Designing an antibody Fv against a DUF2283 domain-containing protein

An aspartate wedged between a glycine and a proline, at the end of an acidic stretch of loop, marks this site on a DUF2283 domain-containing protein from Pseudomonadota. Nothing here is measured in a lab: every structure and outcome is a computer prediction.

Target sequence: MNQTYDSSTDSLYLEVRPLPSRRTGEVEEDVFLDLGEDGDPFGYDIKHASEKTELVQRFMRECDHQARSPCAE

Starting binder: VH: QVQLQQSGPGLVKPSQTLSLTCGISGDSITSSGVTWNWLRQSPSRGLEWLGRTHSSPSLTNDYAVSMKSRITINPDTSRNQFSLQLNSVTPEDTAVYYCARKAVPYDGSGPAPFDVWGRGTLVTVSS VL: QSVLTQPPSASGTPGQRVTISCSGSSSNIRMAGVNWYQQVPGKPPKLLIYYNKRRSSGVSDRFSGSKSGTSASLAISGLQSEDEADYYCEAFDVFLGESVFGGGTKLTVL

Co-folded model of the target and the binder:
Amino acid sequence: MNQTYDSSTDSLYLEVRPLPSRRTGEVEEDVFLDLGEDGDPFGYDIKHASEKTELVQRFMRECDHQARSPCAE
Amino acid sequence: QVQLQQSGPGLVKPSQTLSLTCGISGDSITSSGVTWNWLRQSPSRGLEWLGRTHSSPSLTNDYAVSMKSRITINPDTSRNQFSLQLNSVTPEDTAVYYCARKAVPYDGSGPAPFDVWGRGTLVTVSS
Amino acid sequence: QSVLTQPPSASGTPGQRVTISCSGSSSNIRMAGVNWYQQVPGKPPKLLIYYNKRRSSGVSDRFSGSKSGTSASLAISGLQSEDEADYYCEAFDVFLGESVFGGGTKLTVL
């Protein structure tokens, strides 16, 4: 999983798969889902990311417990 | 109207290979935004996703981690169908097997659900 | 053990409202949403609700869905005898890269 943070907009992008994507809408406030061409989640765009540390930390903890791949850089 | 038609033997002996085929009518196995899936259902394990094939952006097969060592899914674009092969079966592989289409909804909202299912094939693994 | 957790059974009388819960995690229900399927005995599952609350084509407005955080709920209002079936929740899990299912809820109409 790849992470990209833009400090000028306080936006965090979490790329969970390296596929072409399209934006499908808001998952919850400030969290947007991109789908791959297979119709499954490709990535998440998190606005105001500095205010959503619990969401990101909880998501990353679950990734580590799945033991599939490194979730941190 | 999209329909899925399953075929294959309902009885397989332990250690042999389970083989099933799913024919597609009303859609193409190469359609974008669609994946073609195999699942199974048993009283002890419930519904389990086994794997899929899809062609967009390129031909890709994905398998459940628990099944990777024994499973093969083969698309056949000329016949508009896809198959399941499960090697080295045991009685724990006894289940109703389904093929299913997973497709992005018309309104574009959210991840693709399993919107079309085959009727199911009971496969019993017994000596 | 199913990845998503559902109660094994639910019941109601005709005309009542019944809810069926589904519990998951951030990697599935919260971040990818939930789908609901009805399975009448002897039939394959049928899509009822997709992406938390959207009804599939031809599904009665007596069925509704909701999501809050890592949990989801299917509600059936005006319960009828033909609603007696098994109900499954399902979500894509972004870390497993797989669809995961609840164990199913058997709804009995008393």

Binder residues are marked VH or VL; all others belong to the target. Numbering runs sequentially along each chain, not by an antibody scheme. Each step is compared with the parent sequence, the best design so far. The starting binder has no reliably modelled position on the target.

1. Does leucine in place of VH Lys102, a CDR-H3 residue with no assignable contacts yet, gain affinity? No, it reduces predicted affinity, and the parent sequence stays. The swap trades a positive charge for a hydrophobic side chain, but neither version docks convincingly, so contacts cannot explain the loss.

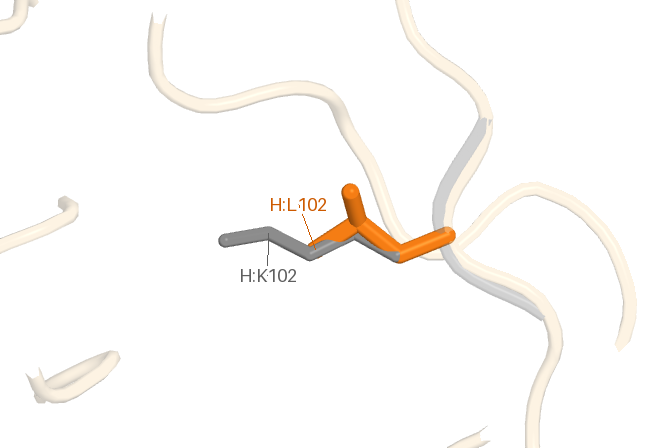
Leucine in place of VH Lys102, with the old binder overlaid on the new pose and the old side chain gray, the new one orange and no target residue (blue in other close-ups) near enough to draw. The close-ups each come from a single predicted structure, whose polar contacts are dashed; the text counts only contacts that most of the models share.

2. Take glutamate in place of VH Tyr106 and isoleucine in place of VH Pro113, both in CDR-H3, with glutamine in place of VL Gly97 in CDR-L3. None of the old residues has a defined partner. Is binding tighter or looser? Tighter, by prediction, and this becomes the parent sequence. VL Gln97 lies against Val16 and Arg17, hydrogen-bonding to Arg17 and the backbone of Pro41, while the new VH residues make no lasting contact. The glutamine's amide may tie these target loops to the binder, but the swaps arrive together, so none can claim the gain.

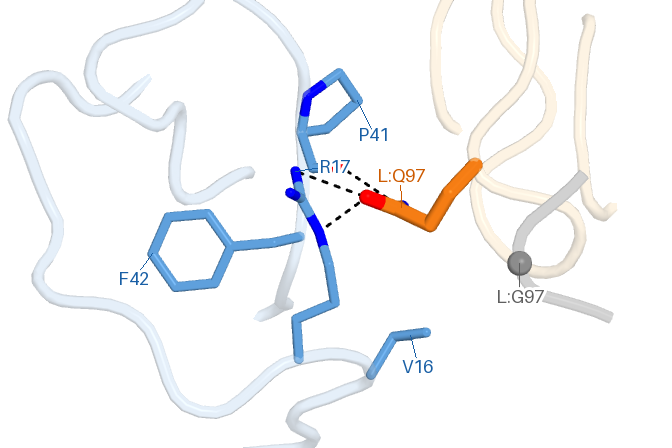
Glutamine in place of VL Gly97, with target Val16, Arg17, Pro41 and Phe42.

3. VL Phe95, in CDR-L3, rests against Met1, Val16 and Glu62. Does tryptophan in its place bind more tightly? No, just about as tightly in the model, so the swap is not kept. The larger ring keeps Met1 and Val16 and meets Cys63 and Gln66 instead of Glu62. This partly hydrophobic patch seems to accept either aromatic ring.

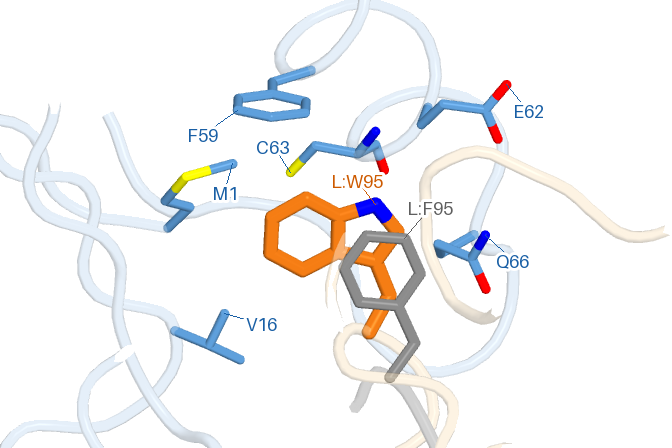
Tryptophan in place of VL Phe95, with target Met1, Val16, Glu62, Cys63 and Gln66.

4. VH Ala112, in CDR-H3, sits against Gly39, their backbones joined by a hydrogen bond. Which way does binding move with lysine in its place? Sharply downward, the prediction says, and the swap is dropped. The variant has no dependable binding position. Although lysine might seem suited to an acidic loop, such a close backbone approach probably leaves no room for a long side chain.

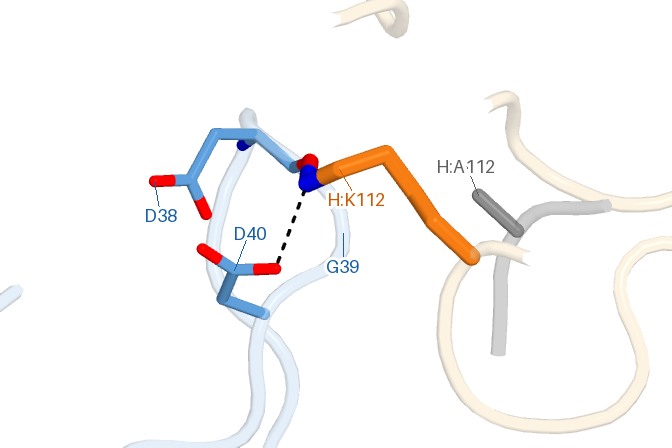
Lysine in place of VH Ala112, with target Asp38, Gly39 and Asp40.

5. VH His54, in CDR-H2, only grazes Asp38. Does arginine in its place make a weaker binder? No, predicted binding is essentially unchanged, and the parent sequence stands. The arginine forms a salt bridge with Asp38, and VH Ser56 now touches Edge37's side of the loop, at Glu37 itself. However, the new positive charge also lies near Arg17, so attraction and repulsion may cancel.

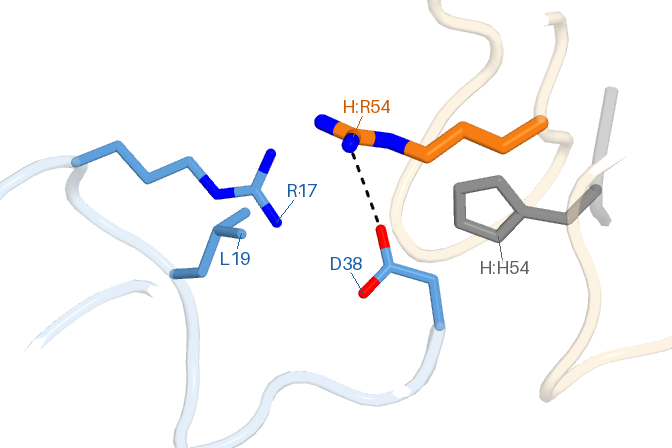
Arginine in place of VH His54, with target Arg17, Leu19 and Asp38.

6. What does aspartate in place of VL Phe95, the ring against Met1, Val16 and Glu62, do to the interaction? It loosens the modelled interaction and is set aside. The binder's placement becomes uncertain. Since tryptophan is tolerated here, the patch likely needs a large nonpolar surface, which aspartate removes while bringing a negative charge toward Glu62.

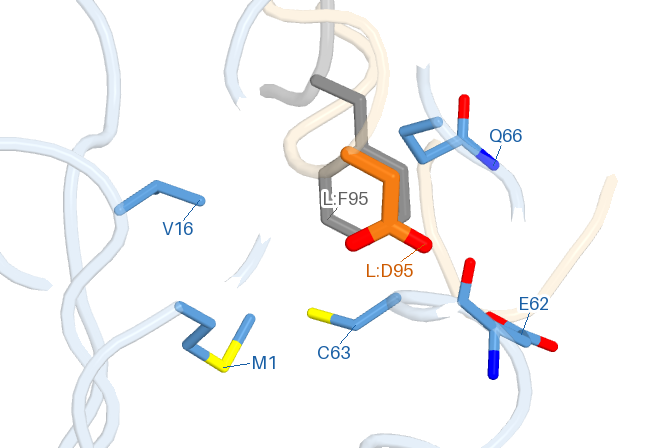
Aspartate in place of VL Phe95, with target Met1, Val16 and Glu62.

7. In the present parent sequence, VH Lys102 forms a salt bridge with Asp40. Does histidine in its place raise affinity? No, computed affinity falls, and lysine stays. No clear docking arrangement remains. Histidine is shorter and mostly uncharged at neutral pH, so it probably cannot sustain the pairing. Leucine's earlier loss also fits a need for positive charge here.

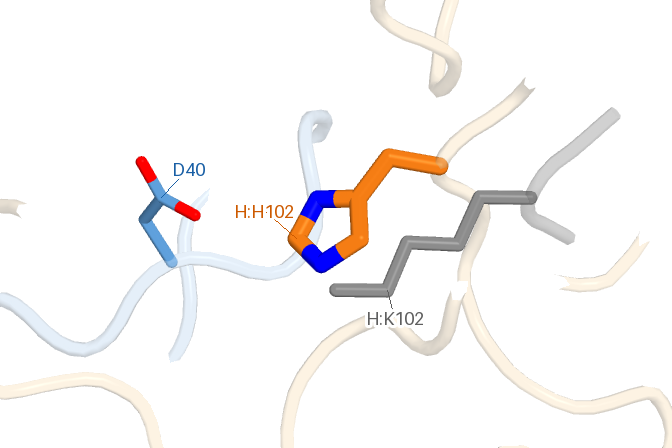
Histidine in place of VH Lys102, with target Asp40.

8. VL Phe92, in CDR-L3, lies against Asp40 and Pro41. With methionine in its place, does the binder hold more tightly or more loosely? More loosely, as modelled, so the swap goes no further. The model can no longer place the binder with confidence. Aromatic rings stack well on proline, and flexible methionine, though hydrophobic, may be a poor substitute for that flat face.

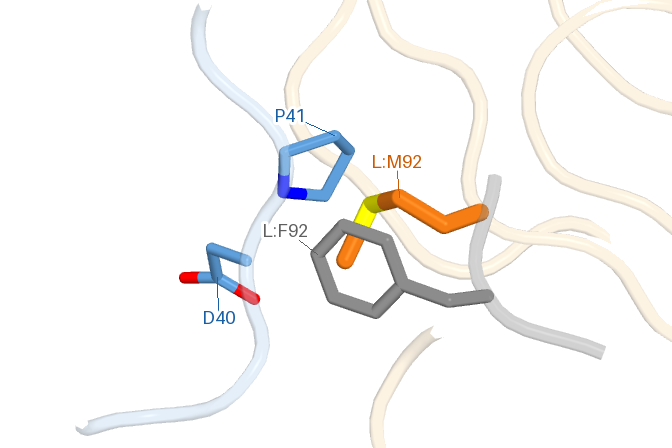
Methionine in place of VL Phe92, with target Asp40 and Pro41.

9. VH Gly110, in CDR-H3, hydrogen-bonds to Arg23 through its backbone. Does tyrosine in its place tighten binding? No, the predicted hold is about the same, and glycine remains. The tyrosine covers Gly25, Leu33 and Leu35 on the target's strands and hydrogen-bonds to the backbone of Glu26. But the Arg23 bond goes, VH Pro111 loses its packing on Pro41, and VH Ala112 loses its packing on Gly39. The new contacts appear to come at the expense of the loop's existing fit.

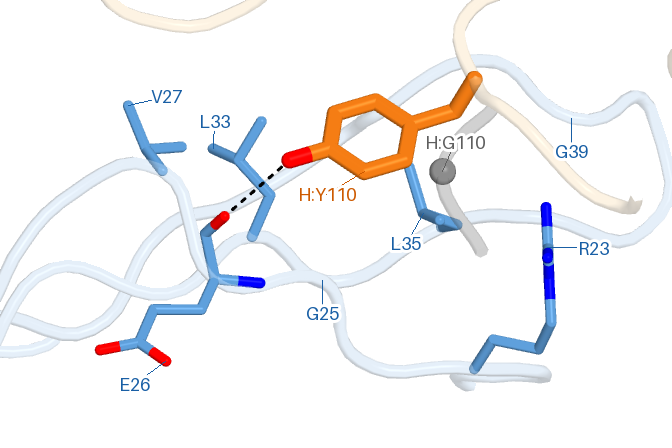
Tyrosine in place of VH Gly110, with target Arg23, Gly25, Glu26, Leu33 and Leu35.

10. VH Arg52, in CDR-H2, forms salt bridges with Asp38 and Asp40, though it sits near the positive Arg17. In which direction does glutamate in its place shift binding? Steeply downward in the prediction, and the swap is discarded. The variant finds no settled position. Reversing the charge probably turns attraction to the aspartates into repulsion, outweighing any benefit near Arg17.

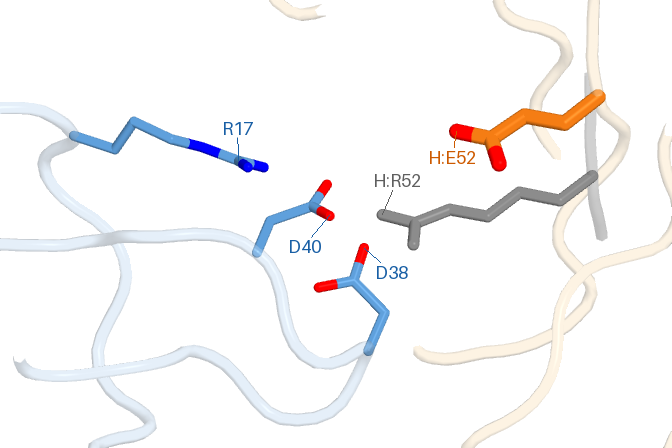
Glutamate in place of VH Arg52, with target Arg17, Asp38 and Asp40.

11. This step puts glycine in place of VH Ser32 (CDR-H1), which brushes Glu37, and of VH Leu59 (CDR-H2), which has no regular partner. In CDR-L1 it puts arginine in place of VL Ser26, which skims Arg58, and glutamate in place of VL Arg30, which pairs with Glu28 but lies near Arg58. Is the result a weaker binder? No, a stronger one by prediction, and it becomes the parent sequence. VL Arg26 settles on the helix at Arg58 and Glu62, with a salt bridge to Glu62 and backbone-mediated hydrogen bonds to both, despite sharing Arg58's charge. The backbone of VH Gly59 bonds to Arg17, and VH Pro111 gains Leu35. VH Gly32 has no stable contact, and VL Glu30 sits near the like-charged Glu28. A firmer hold on the helix may help, but no swap is tested alone.

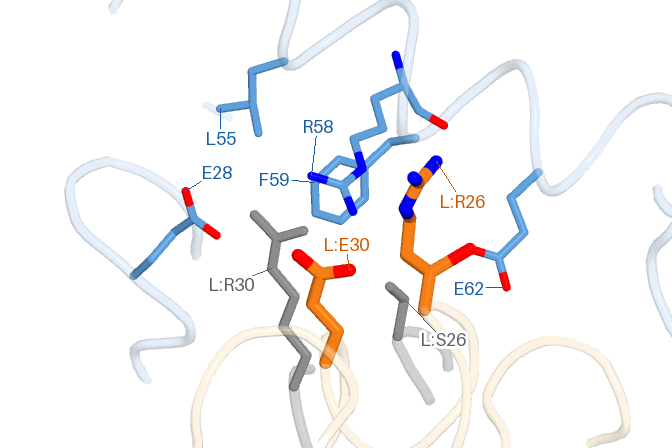
Arginine in place of VL Ser26 and glutamate in place of VL Arg30, with target Glu28, Arg58, Phe59 and Glu62.

12. VL Asp93, in CDR-L3, makes no consistent contact with the target. What does glycine in its place do? Nothing notable; the predicted interaction holds, and the parent sequence is retained. The glycine finds no partner either. Elsewhere, VH Asp62 pairs with Arg17, and VH Tyr63 and VH Val65 reach Arg68, while VL Arg26 loses its packing on Arg58. These shifts bring no net gain, and the side chain at this position seems to contribute little.

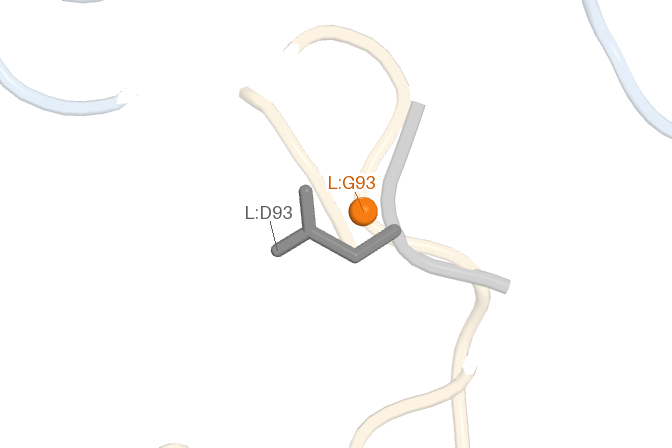
Glycine in place of VL Asp93, with no target residue near enough to draw.

13. In CDR-H2, VH Ser58 lightly touches Leu19 and Glu37, and the backbone of VH Gly59 bonds to Arg17. In CDR-L1, VL Ala32 just reaches Leu33 and Pro41. Do arginine in place of VH Ser58, tyrosine in place of VH Gly59 and leucine in place of VL Ala32 together gain affinity? No, they greatly reduce predicted affinity, and none is kept. The complex loses its well-defined arrangement. Each swap enlarges a small residue near the target, so crowding is plausible, but the responsible position cannot be identified.

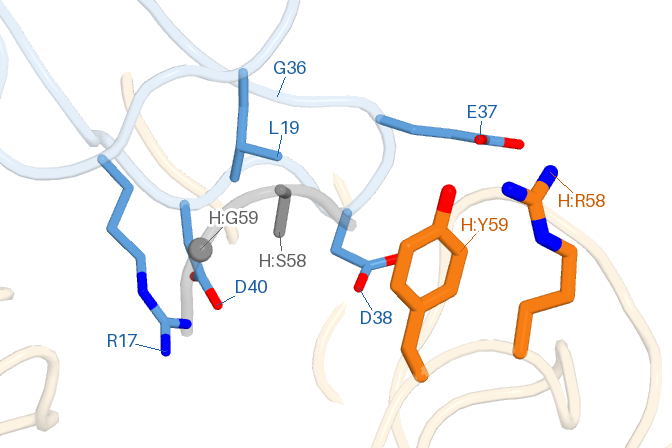
Arginine in place of VH Ser58 and tyrosine in place of VH Gly59, overlaid on the parent sequence's pose, with target Arg17, Leu19 and Glu37.

14. Consider serine in place of VH Gly110, whose backbone bonds to Arg23; phenylalanine in place of VL Ser27, a CDR-L1 residue grazing Glu62; and lysine in place of VL Ala32, beside Leu33 and Pro41. Is binding tighter or looser? Far looser in the model, so the parent sequence stays. No trustworthy placement emerges. VH position 110 has already tolerated tyrosine, and both variants that enlarge VL Ala32 fare badly. That casts suspicion on crowding at the alanine, though neither step isolates it.

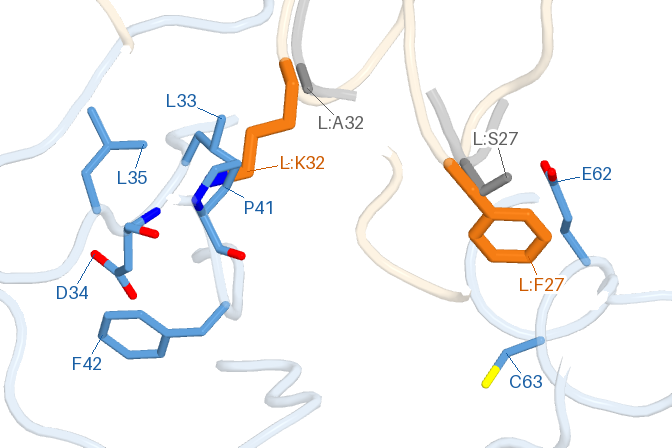
Phenylalanine in place of VL Ser27 and lysine in place of VL Ala32, overlaid on the parent sequence's pose, with target Leu33, Pro41 and Glu62.

15. VL Arg26 packs and hydrogen-bonds against Arg58 and Glu62, attracted by the glutamate's charge and opposed by the arginine's. Does tyrosine in its place bind more tightly? Yes, more tightly by prediction, and this is the new parent sequence. The ring lies across Arg58, Phe59 and Glu62. VL Phe95 gains Gln66, while VH Pro111 loses Leu35. Broader packing on the helix, without repulsion from Arg58, apparently outweighs the lost salt bridge and hydrogen bonds.

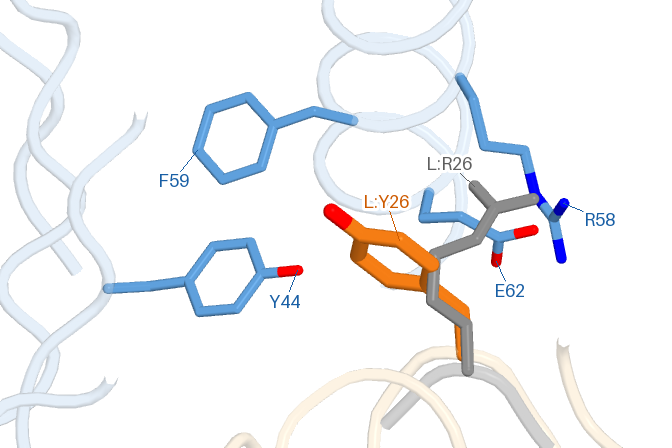
Tyrosine in place of VL Arg26, with target Tyr44, Arg58, Phe59 and Glu62.

16. VL Tyr51, in CDR-L2, hydrogen-bonds to the backbone of Glu26. Which way does tryptophan in its place move binding? Strongly upward, according to the prediction, and the swap is kept. The hydrogen bond gives way to packing on Gly25 and Leu33. VH Pro111 regains Leu35, VL Val94 meets Phe42, and VL Phe95 meets Val16. Glycine leaves the strand surface open, so a broad ring can probably lie flat there and help seat the rest of the binder.

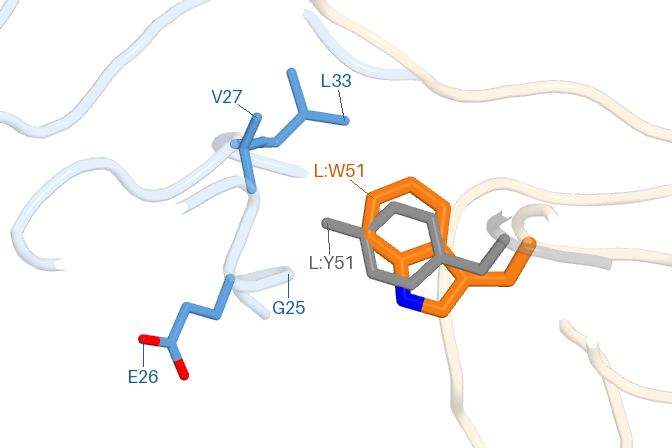
Tryptophan in place of VL Tyr51, with target Gly25, Glu26, Val27 and Leu33.

The best design overall comes from step 16, with a confidently modelled interface and far better predicted binding than the start. It carries VH Gly32, Gly59, Glu106 and Ile113, and VL Tyr26, Glu30, Trp51 and Gln97.

Final binder: VH: QVQLQQSGPGLVKPSQTLSLTCGISGDSITSGGVTWNWLRQSPSRGLEWLGRTHSSPSGTNDYAVSMKSRITINPDTSRNQFSLQLNSVTPEDTAVYYCARKAVPEDGSGPAIFDVWGRGTLVTVSS VL: QSVLTQPPSASGTPGQRVTISCSGSYSNIEMAGVNWYQQVPGKPPKLLIYWNKRRSSGVSDRFSGSKSGTSASLAISGLQSEDEADYYCEAFDVFLQESVFGGGTKLTVL

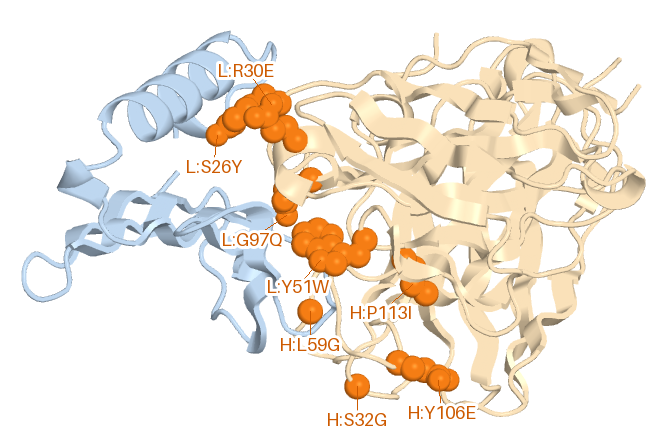
The whole final complex, with the target pale blue, the binder pale orange and side chains that differ from the start as orange spheres.

So what does this target want from a binder? At its acidic loop, the predictions favor positive side chains: VH Arg52 against Asp38 and Asp40, and VH Lys102 against Asp40. They also favor a close CDR-H3 fit, with small VH Ala112 at Gly39 and VH Pro111 on Leu33, Leu35 and Pro41.

Around that loop, they favor aromatic rings: VL Trp51 on Gly25 and Leu33, VL Phe92 on Pro41, VL Tyr26 on the helix at Arg58, Phe59 and Glu62, and phenylalanine or tryptophan at VL position 95 between Val16 and that helix. In the final model, VL Gln97 supplies hydrogen bonds to Arg17 and Pro41, VL Glu30 pairs with Arg58, and VL Met31 packs on Tyr44 and Phe59, though none is tested alone.

The predictions argue against removing or reversing the positive charges facing the aspartates, giving up the rings at VL positions 92 and 95, or putting a long side chain at VH position 112. Less certainly, they argue against enlarging VL Ala32. Added contacts bring no expected gain when they displace existing ones or set like charges side by side without enough compensation.